Client: The target is a DUF86 domain-containing protein from Halobacteria, possibly just one domain: MGLQKKEIESLGNAGILSPNVQDQMEEAVGFRNILAHRYGDVNHDVVYAVLHNDLHWFDQFQQEIAQWFQQRD

The starting binder is a nanobody, numbered sequentially rather than by an antibody scheme: QVQLVESGGGLVQAGGSLRLSCAASGFTFSIYMMHWYRQAPGKEREWVAAIFRKTGRTHYADSVKGRFTISRDNAKNTVYLQMNSLKPEDTAVYYCNVSEELSETDFDSYWGQGTQVTVSA

Modelled complex:
Amino acid sequence: MGLQKKEIESLGNAGILSPNVQDQMEEAVGFRNILAHRYGDVNHDVVYAVLHNDLHWFDQFQQEIAQWFQQRD
Amino acid sequence: QVQLVESGGGLVQAGGSLRLSCAASGFTFSIYMMHWYRQAPGKEREWVAAIFRKTGRTHYADSVKGRFTISRDNAKNTVYLQMNSLKPEDTAVYYCNVSEELSETDFDSYWGQGTQVTVSA
Repeated sequence: MGLQKKEIESLGNAGILSPNVQDQMEEAVGFRNILAHRYGDVNHDVVYAVLHNDLHWFDQFQQEIAQWFQQRD
Repeated sequence: QVQLVESGGGLVQAGGSLRLSCAASGFTFSIYMMHWYRQAPGKEREWVAAIFRKTGRTHYADSVKGRFTISRDNAKNTVYLQMNSLKPEDTAVYYCNVSEELSETDFDSYWGQGTQVTVSA
């Protein structure tokens, strides 16, 4: 089971994600889940299209997570 | 009372253009992710394009990238599909769909009745 909206929301509520990154990631995950529901969980072309078009936001998500870890002692 | 009505389909020569519209009534469509799908004779219904509700980001199937553009007008509760450089392979019934994930196991979805697009060689 991959990343879900509830996990992204929790990271946003904890102040780990910026609001814009939270919105972009929640919509990308929602899109993945809607299309997986329609086609089943093995439509790699749809999943690939989402990842390919949203690489910037996945990178920003990873960057914000990494920054949070770097700030911890 | 929830209703999606597609329009704008028709017969067009290869290389031509059409603009499809999908008008929604009975709900506020801006809370849904909006999609176009199509179904050619003898084939499974396939996803074509999507536009996100909050961010407005768009996504396209590889077969239509660069030729089709999805857009919306929230004030008119309408989503559009501009189809350029049409090919005979684009011949299909085109369906408007609105969808939202309510929970990991619960989805809300509405379909229109479809509009026929026929592209002659």

Where do they meet?

Consultant: Mostly along the target's helices. Binder M33 and F52 lie against target F31, binder F107 against target N33, I34 and H37, and binder H59 against target V50 and N53. All structures and outcomes here are computed predictions, not laboratory measurements. Each variant is compared with the baseline, the best design so far.

Client: Take T to F at position 55 with S to Y at position 99. Is predicted binding stronger or weaker?

Consultant: Weaker. In CDR2, T55 hydrogen-bonds to target E27, which phenylalanine's side chain cannot do. In CDR3, S99 only grazes target I34. The variant has no reliable pose, so neither mutation can be singled out.

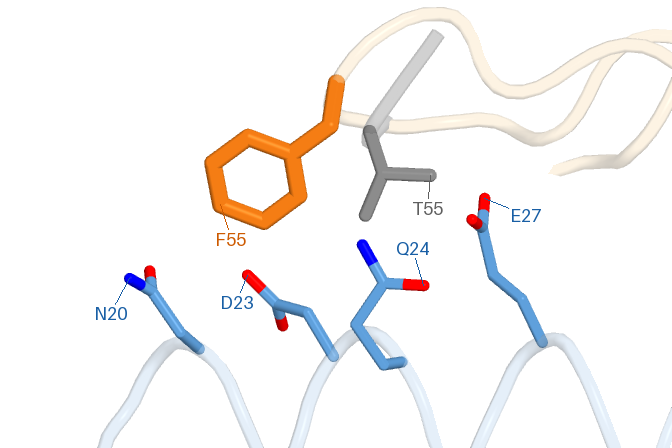
Position 55, T to F, near target D23, Q24 and E27, with the old side chain gray, the new orange and the target blue. Here and below, any dashes link polar atoms that lie close in one sampled model; the text goes by what most predictions agree on, which may be fewer bonds.

Client: Is E to D at position 100 with E to Y at position 104 likely to gain or lose affinity?

Consultant: Likely to lose a great deal. These CDR3 glutamates do little visibly: E100 has no stable contact and E104 brushes target Q4 and K6. The variant's placement is uncertain, and the contacts don't explain the drop.

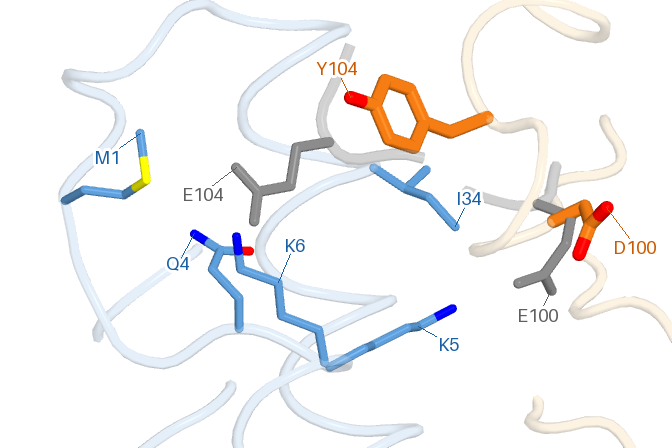
Positions 100, E to D, and 104, E to Y, overlaid on the earlier pose near target Q4, K5 and K6.

Client: Would E to P at position 101 with F to Y at position 107 outcompete the baseline?

Consultant: No, it would plausibly lose. Proline cannot keep E101's salt bridge to target K5, and tyrosine adds a polar hydroxyl to the ring lying on target N33, I34 and H37. Either could matter, but no dependable pose emerges.

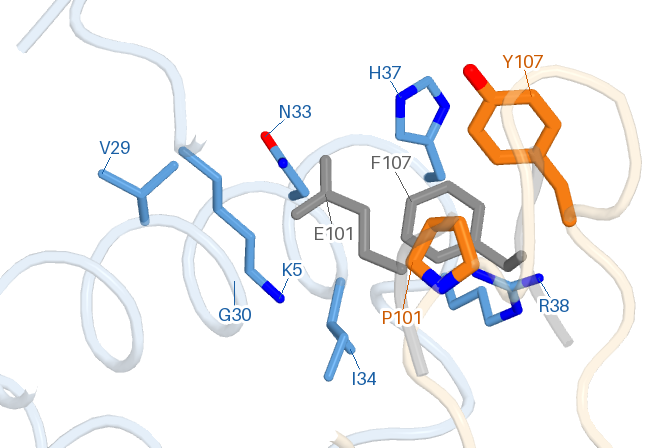
Positions 101, E to P, and 107, F to Y, near target K5, N33, I34 and H37.

Client: Does Y to L at position 32 loosen the binder's hold?

Consultant: No, the predicted hold becomes much firmer. This CDR1 tyrosine has no lasting contact, whereas leucine nestles against target E27, G30 and I34. Glycine leaves a shallow space on a helix, which a compact hydrophobic side chain probably fills well. This becomes the baseline.

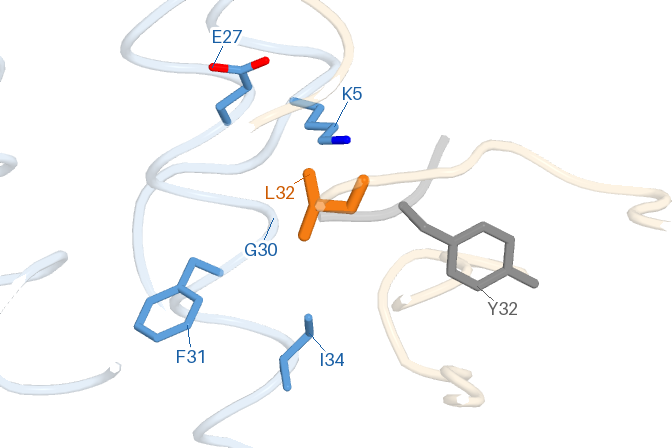
Position 32, Y to L, near target E27, G30 and I34, with the old binder overlaid on the new pose.

Client: Stronger or weaker with M to F at position 33 and F to I at position 52?

Consultant: Much weaker, by prediction. Both original residues touch target F31, and F52 also reaches target E27 and V50. The replacements remain hydrophobic, so shape may be the problem, though no trustworthy pose is available to show it.

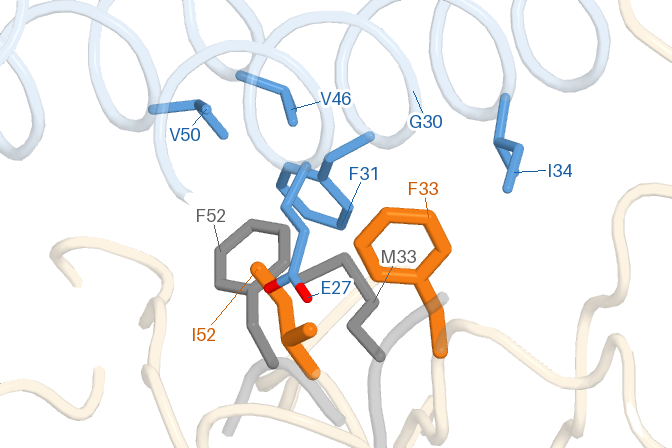
Positions 33, M to F, and 52, F to I, near target E27, F31 and V50.

Client: Should affinity rise or fall with R to P at position 57 and F to Y at position 107?

Consultant: It is expected to fall sharply. R57 hydrogen-bonds to target Q24 and N53 and forms a salt bridge with target D54; proline makes only glancing contacts and may strain CDR2. Y107 keeps the ring's contacts and adds a hydrogen bond to target G30's backbone. The two effects cannot be separated.

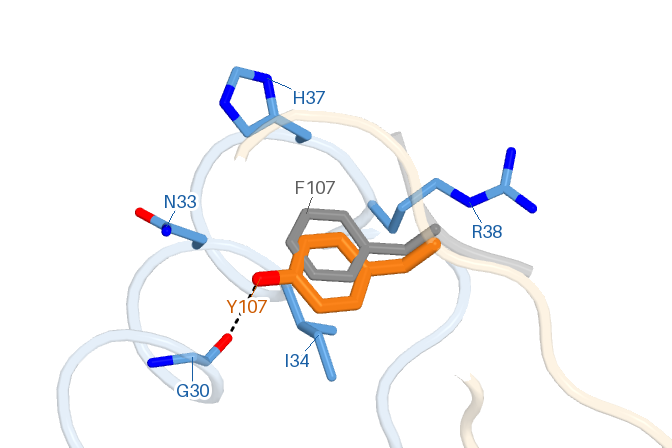
Position 107, F to Y, near target G30, N33, I34 and R38.

Client: Would H to W at position 59 beat the baseline?

Consultant: No, it is predicted to lose badly. In CDR2, H59 rests on target A49, V50 and N53. Tryptophan keeps the first two and bonds to A49's backbone, but both it and binder R57 lose their links to N53. The larger ring is probably too bulky here.

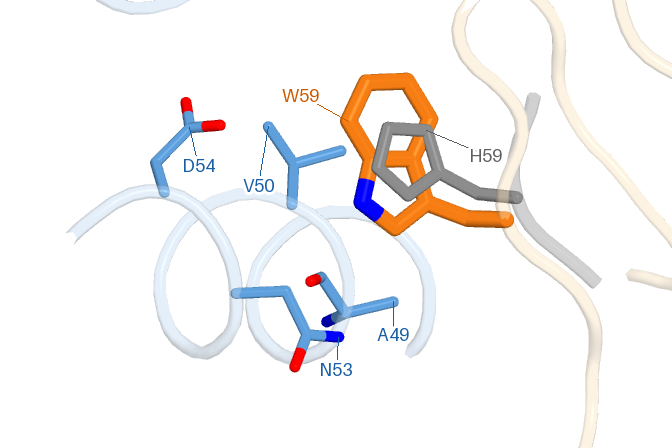
Position 59, H to W, near target A49, V50 and N53.

Client: Does R to S at position 57 reduce the hold?

Consultant: No, the modelled hold is about the same. Serine keeps the hydrogen bond to target Q24 while giving up target N53 and D54, suggesting that the salt bridge contributes little. The baseline keeps arginine.

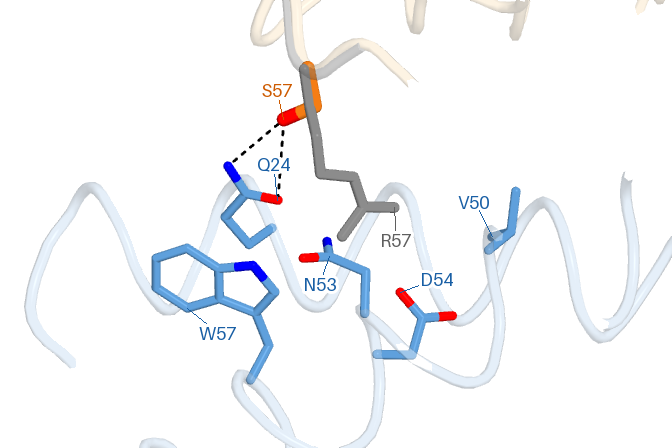
Position 57, R to S, near target Q24, N53 and D54.

Client: Is binding stronger or weaker with E to D at position 104?

Consultant: Neither; it is predicted to be about equal. The shorter acid trades contact with target Q4 for a backbone hydrogen bond with target N33, apparently an even exchange. E104 stays.

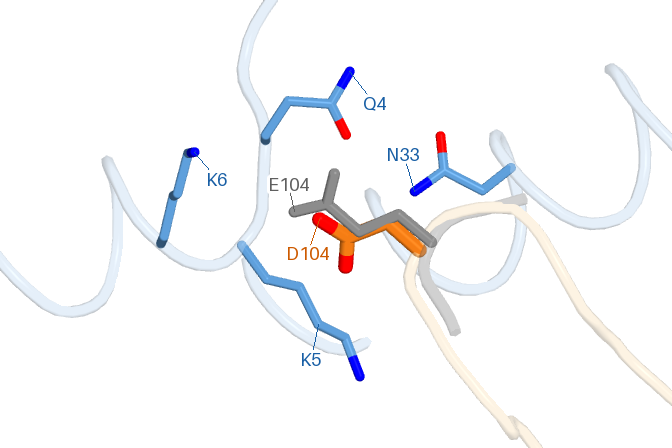
Position 104, E to D, near target Q4 and N33.

Client: Assess F to Y at position 52, S to Y at position 99, E to D at position 104 and D to G at position 108 together. Gain or loss?

Consultant: Likely neither; predicted affinity holds. Y99 settles on target I34 and bonds to target D41's backbone, and D104 repeats its exchange. However, Y52 loses target F31 and V50, and G108 gives up a salt bridge to target R38. Gains and losses may cancel, and none of these is kept.

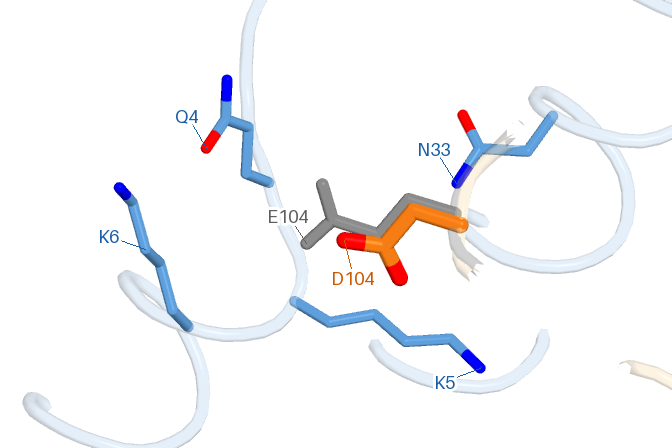
Position 104, E to D, in the combined variant, near target Q4 and N33.

Client: Would F to I at position 107 outcompete the baseline?

Consultant: No, it would plausibly lose. Isoleucine still touches target N33 and I34, but the backbone hydrogen bond with target R38 disappears, and new contacts elsewhere don't compensate. A flat ring may seat CDR3 better than a branched side chain.

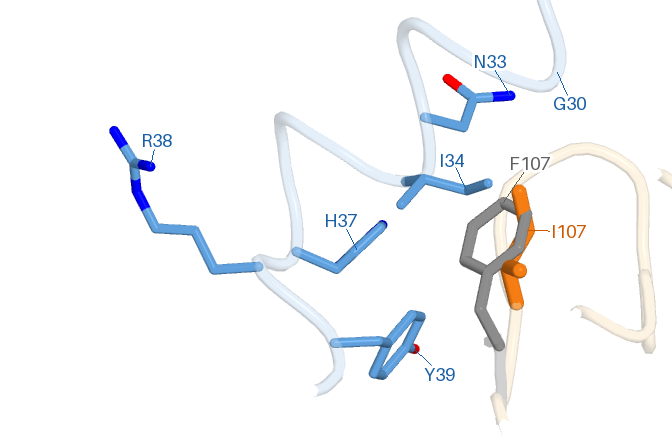
Position 107, F to I, near target N33, I34 and R38.

Client: Is the hold reduced by L to G at position 32, M to I at position 33, R to K at position 53 and T to G at position 55?

Consultant: Yes, the predicted hold is greatly reduced. The glycines forfeit L32's packing and T55's contacts with target D23, Q24 and E27. Binder I33 and K53 both engage target E27, but the whole pose shifts. The missing side chains are plausible causes, though neither is isolated.

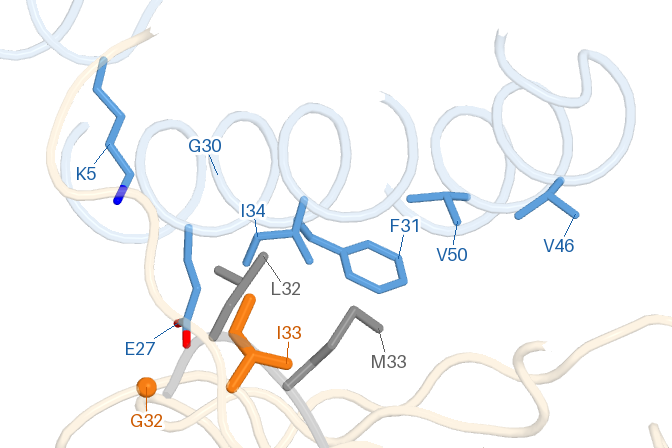
Positions 32, L to G, and 33, M to I, near target E27, G30, F31 and I34.

Client: Stronger or weaker with H to S at position 59 and S to W at position 99?

Consultant: Stronger, in the prediction. Where S99 only skims target I34, tryptophan spreads across target I34, R38, D41 and V42. S59 trades histidine's packing for a hydrogen bond to target N53. The broad indole contact is an appealing explanation, but credit belongs to the pair, and both enter the baseline.

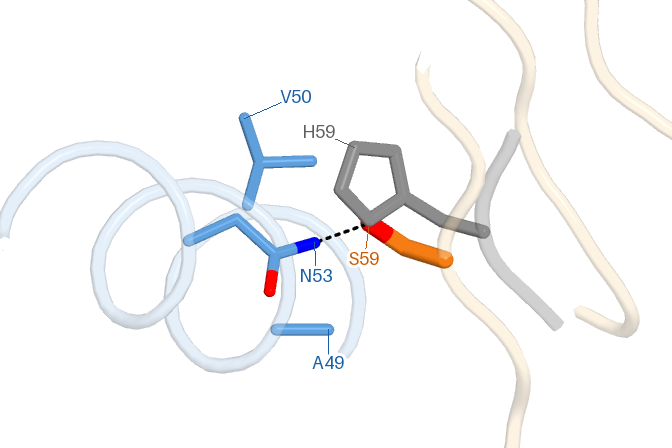
Position 59, H to S, near target A49, V50 and N53.

Client: Is F to M at position 52 likely to gain or lose affinity?

Consultant: Likely to lose it. Methionine keeps target E27 but lets go of target F31 and V50, a hydrophobic patch that phenylalanine probably covers better. Tyrosine loses those contacts too, though its companion mutations may mask the cost.

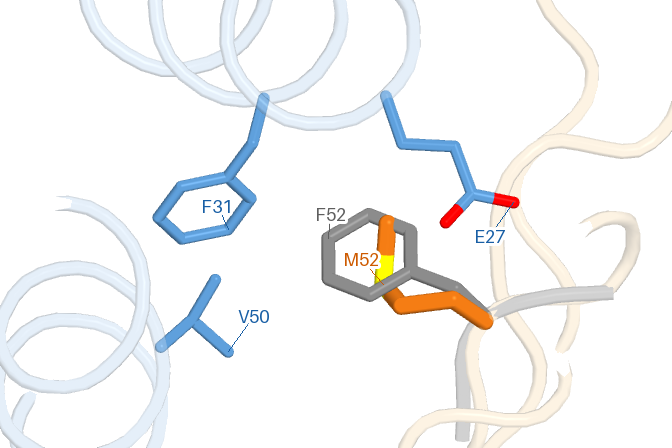
Position 52, F to M, near target E27, F31 and V50.

Client: Would R to T at position 57 win against the baseline?

Consultant: Plausibly not; they look evenly matched. Threonine drops arginine's contacts with target D54 and W57 but, like serine, keeps the bond to target Q24. A small polar residue seems sufficient. The baseline is unchanged.

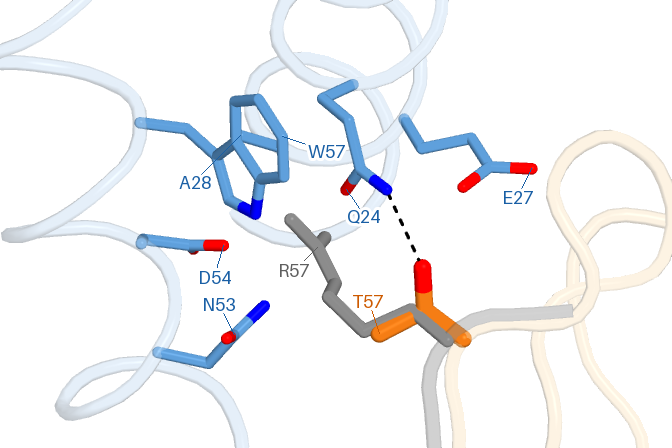
Position 57, R to T, near target Q24, D54 and W57.

Client: Does the hold weaken with R to S at position 53, R to T at position 57, S to H at position 59 and S to N at position 109?

Consultant: No, the computed hold becomes firmer. H59 regains its packing on target A49, V50 and N53, T57 bonds to target Q24, and binder F107 now leans on target R38. Positions 53 and 109 remain marginal, beside target E27 and R38 respectively. Restoring histidine may help, but it is not isolated. All four carry forward.

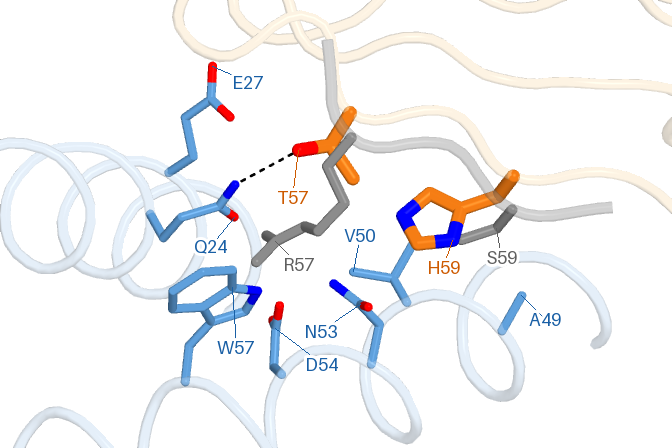
Positions 57, R to T, and 59, S to H, near target Q24, A49, V50 and N53.

Client: Stronger or weaker with L to Y at position 32?

Consultant: Much weaker, as modelled. Tyrosine again finds no stable contact, giving up target E27, G30 and I34. Binder F52 also loses target F31, and binder F107 its packing on target R38, suggesting that leucine helps seat the other loops. L32 stays.

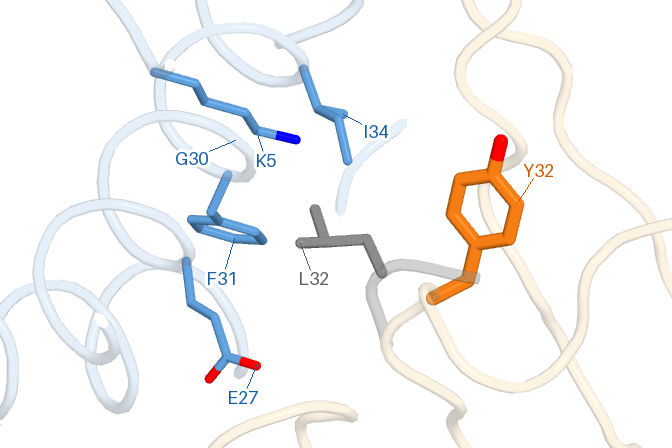
Position 32, L to Y, near target E27, G30 and I34.

Client: Which design is best overall?

Consultant: The one carrying L32, S53, T57, W99 and N109, with H59 restored. It has a confidently modelled interface and is predicted to bind far better than the start: QVQLVESGGGLVQAGGSLRLSCAASGFTFSILMMHWYRQAPGKEREWVAAIFSKTGTTHYADSVKGRFTISRDNAKNTVYLQMNSLKPEDTAVYYCNVWEELSETDFDNYWGQGTQVTVSA

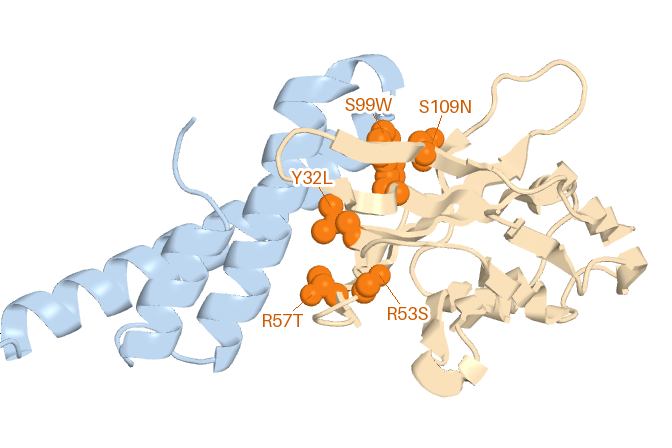
The final complex, with the target pale blue, the binder pale orange and side chains differing from the start as orange spheres.

Client: What does this target want from a binder?

Consultant: Most clearly, the predictions favor a compact hydrophobic leucine at binder position 32, against target G30 and I34. They favor phenylalanine at 52, over target F31 and V50, and at 107, beside target N33, I34 and R38. Histidine suits 59, next to target N53, while 57 seems to need only a polar group reaching target Q24.

With evidence only from combined mutations, they also favor tryptophan at 99 across target I34 to V42, and keeping M33 on target F31, T55 on target E27 and E101 paired with target K5.

Avoid tyrosine at 32, methionine at 52, tryptophan at 59 and isoleucine at 107, and be wary of prolines or glycines replacing side chains that make contact.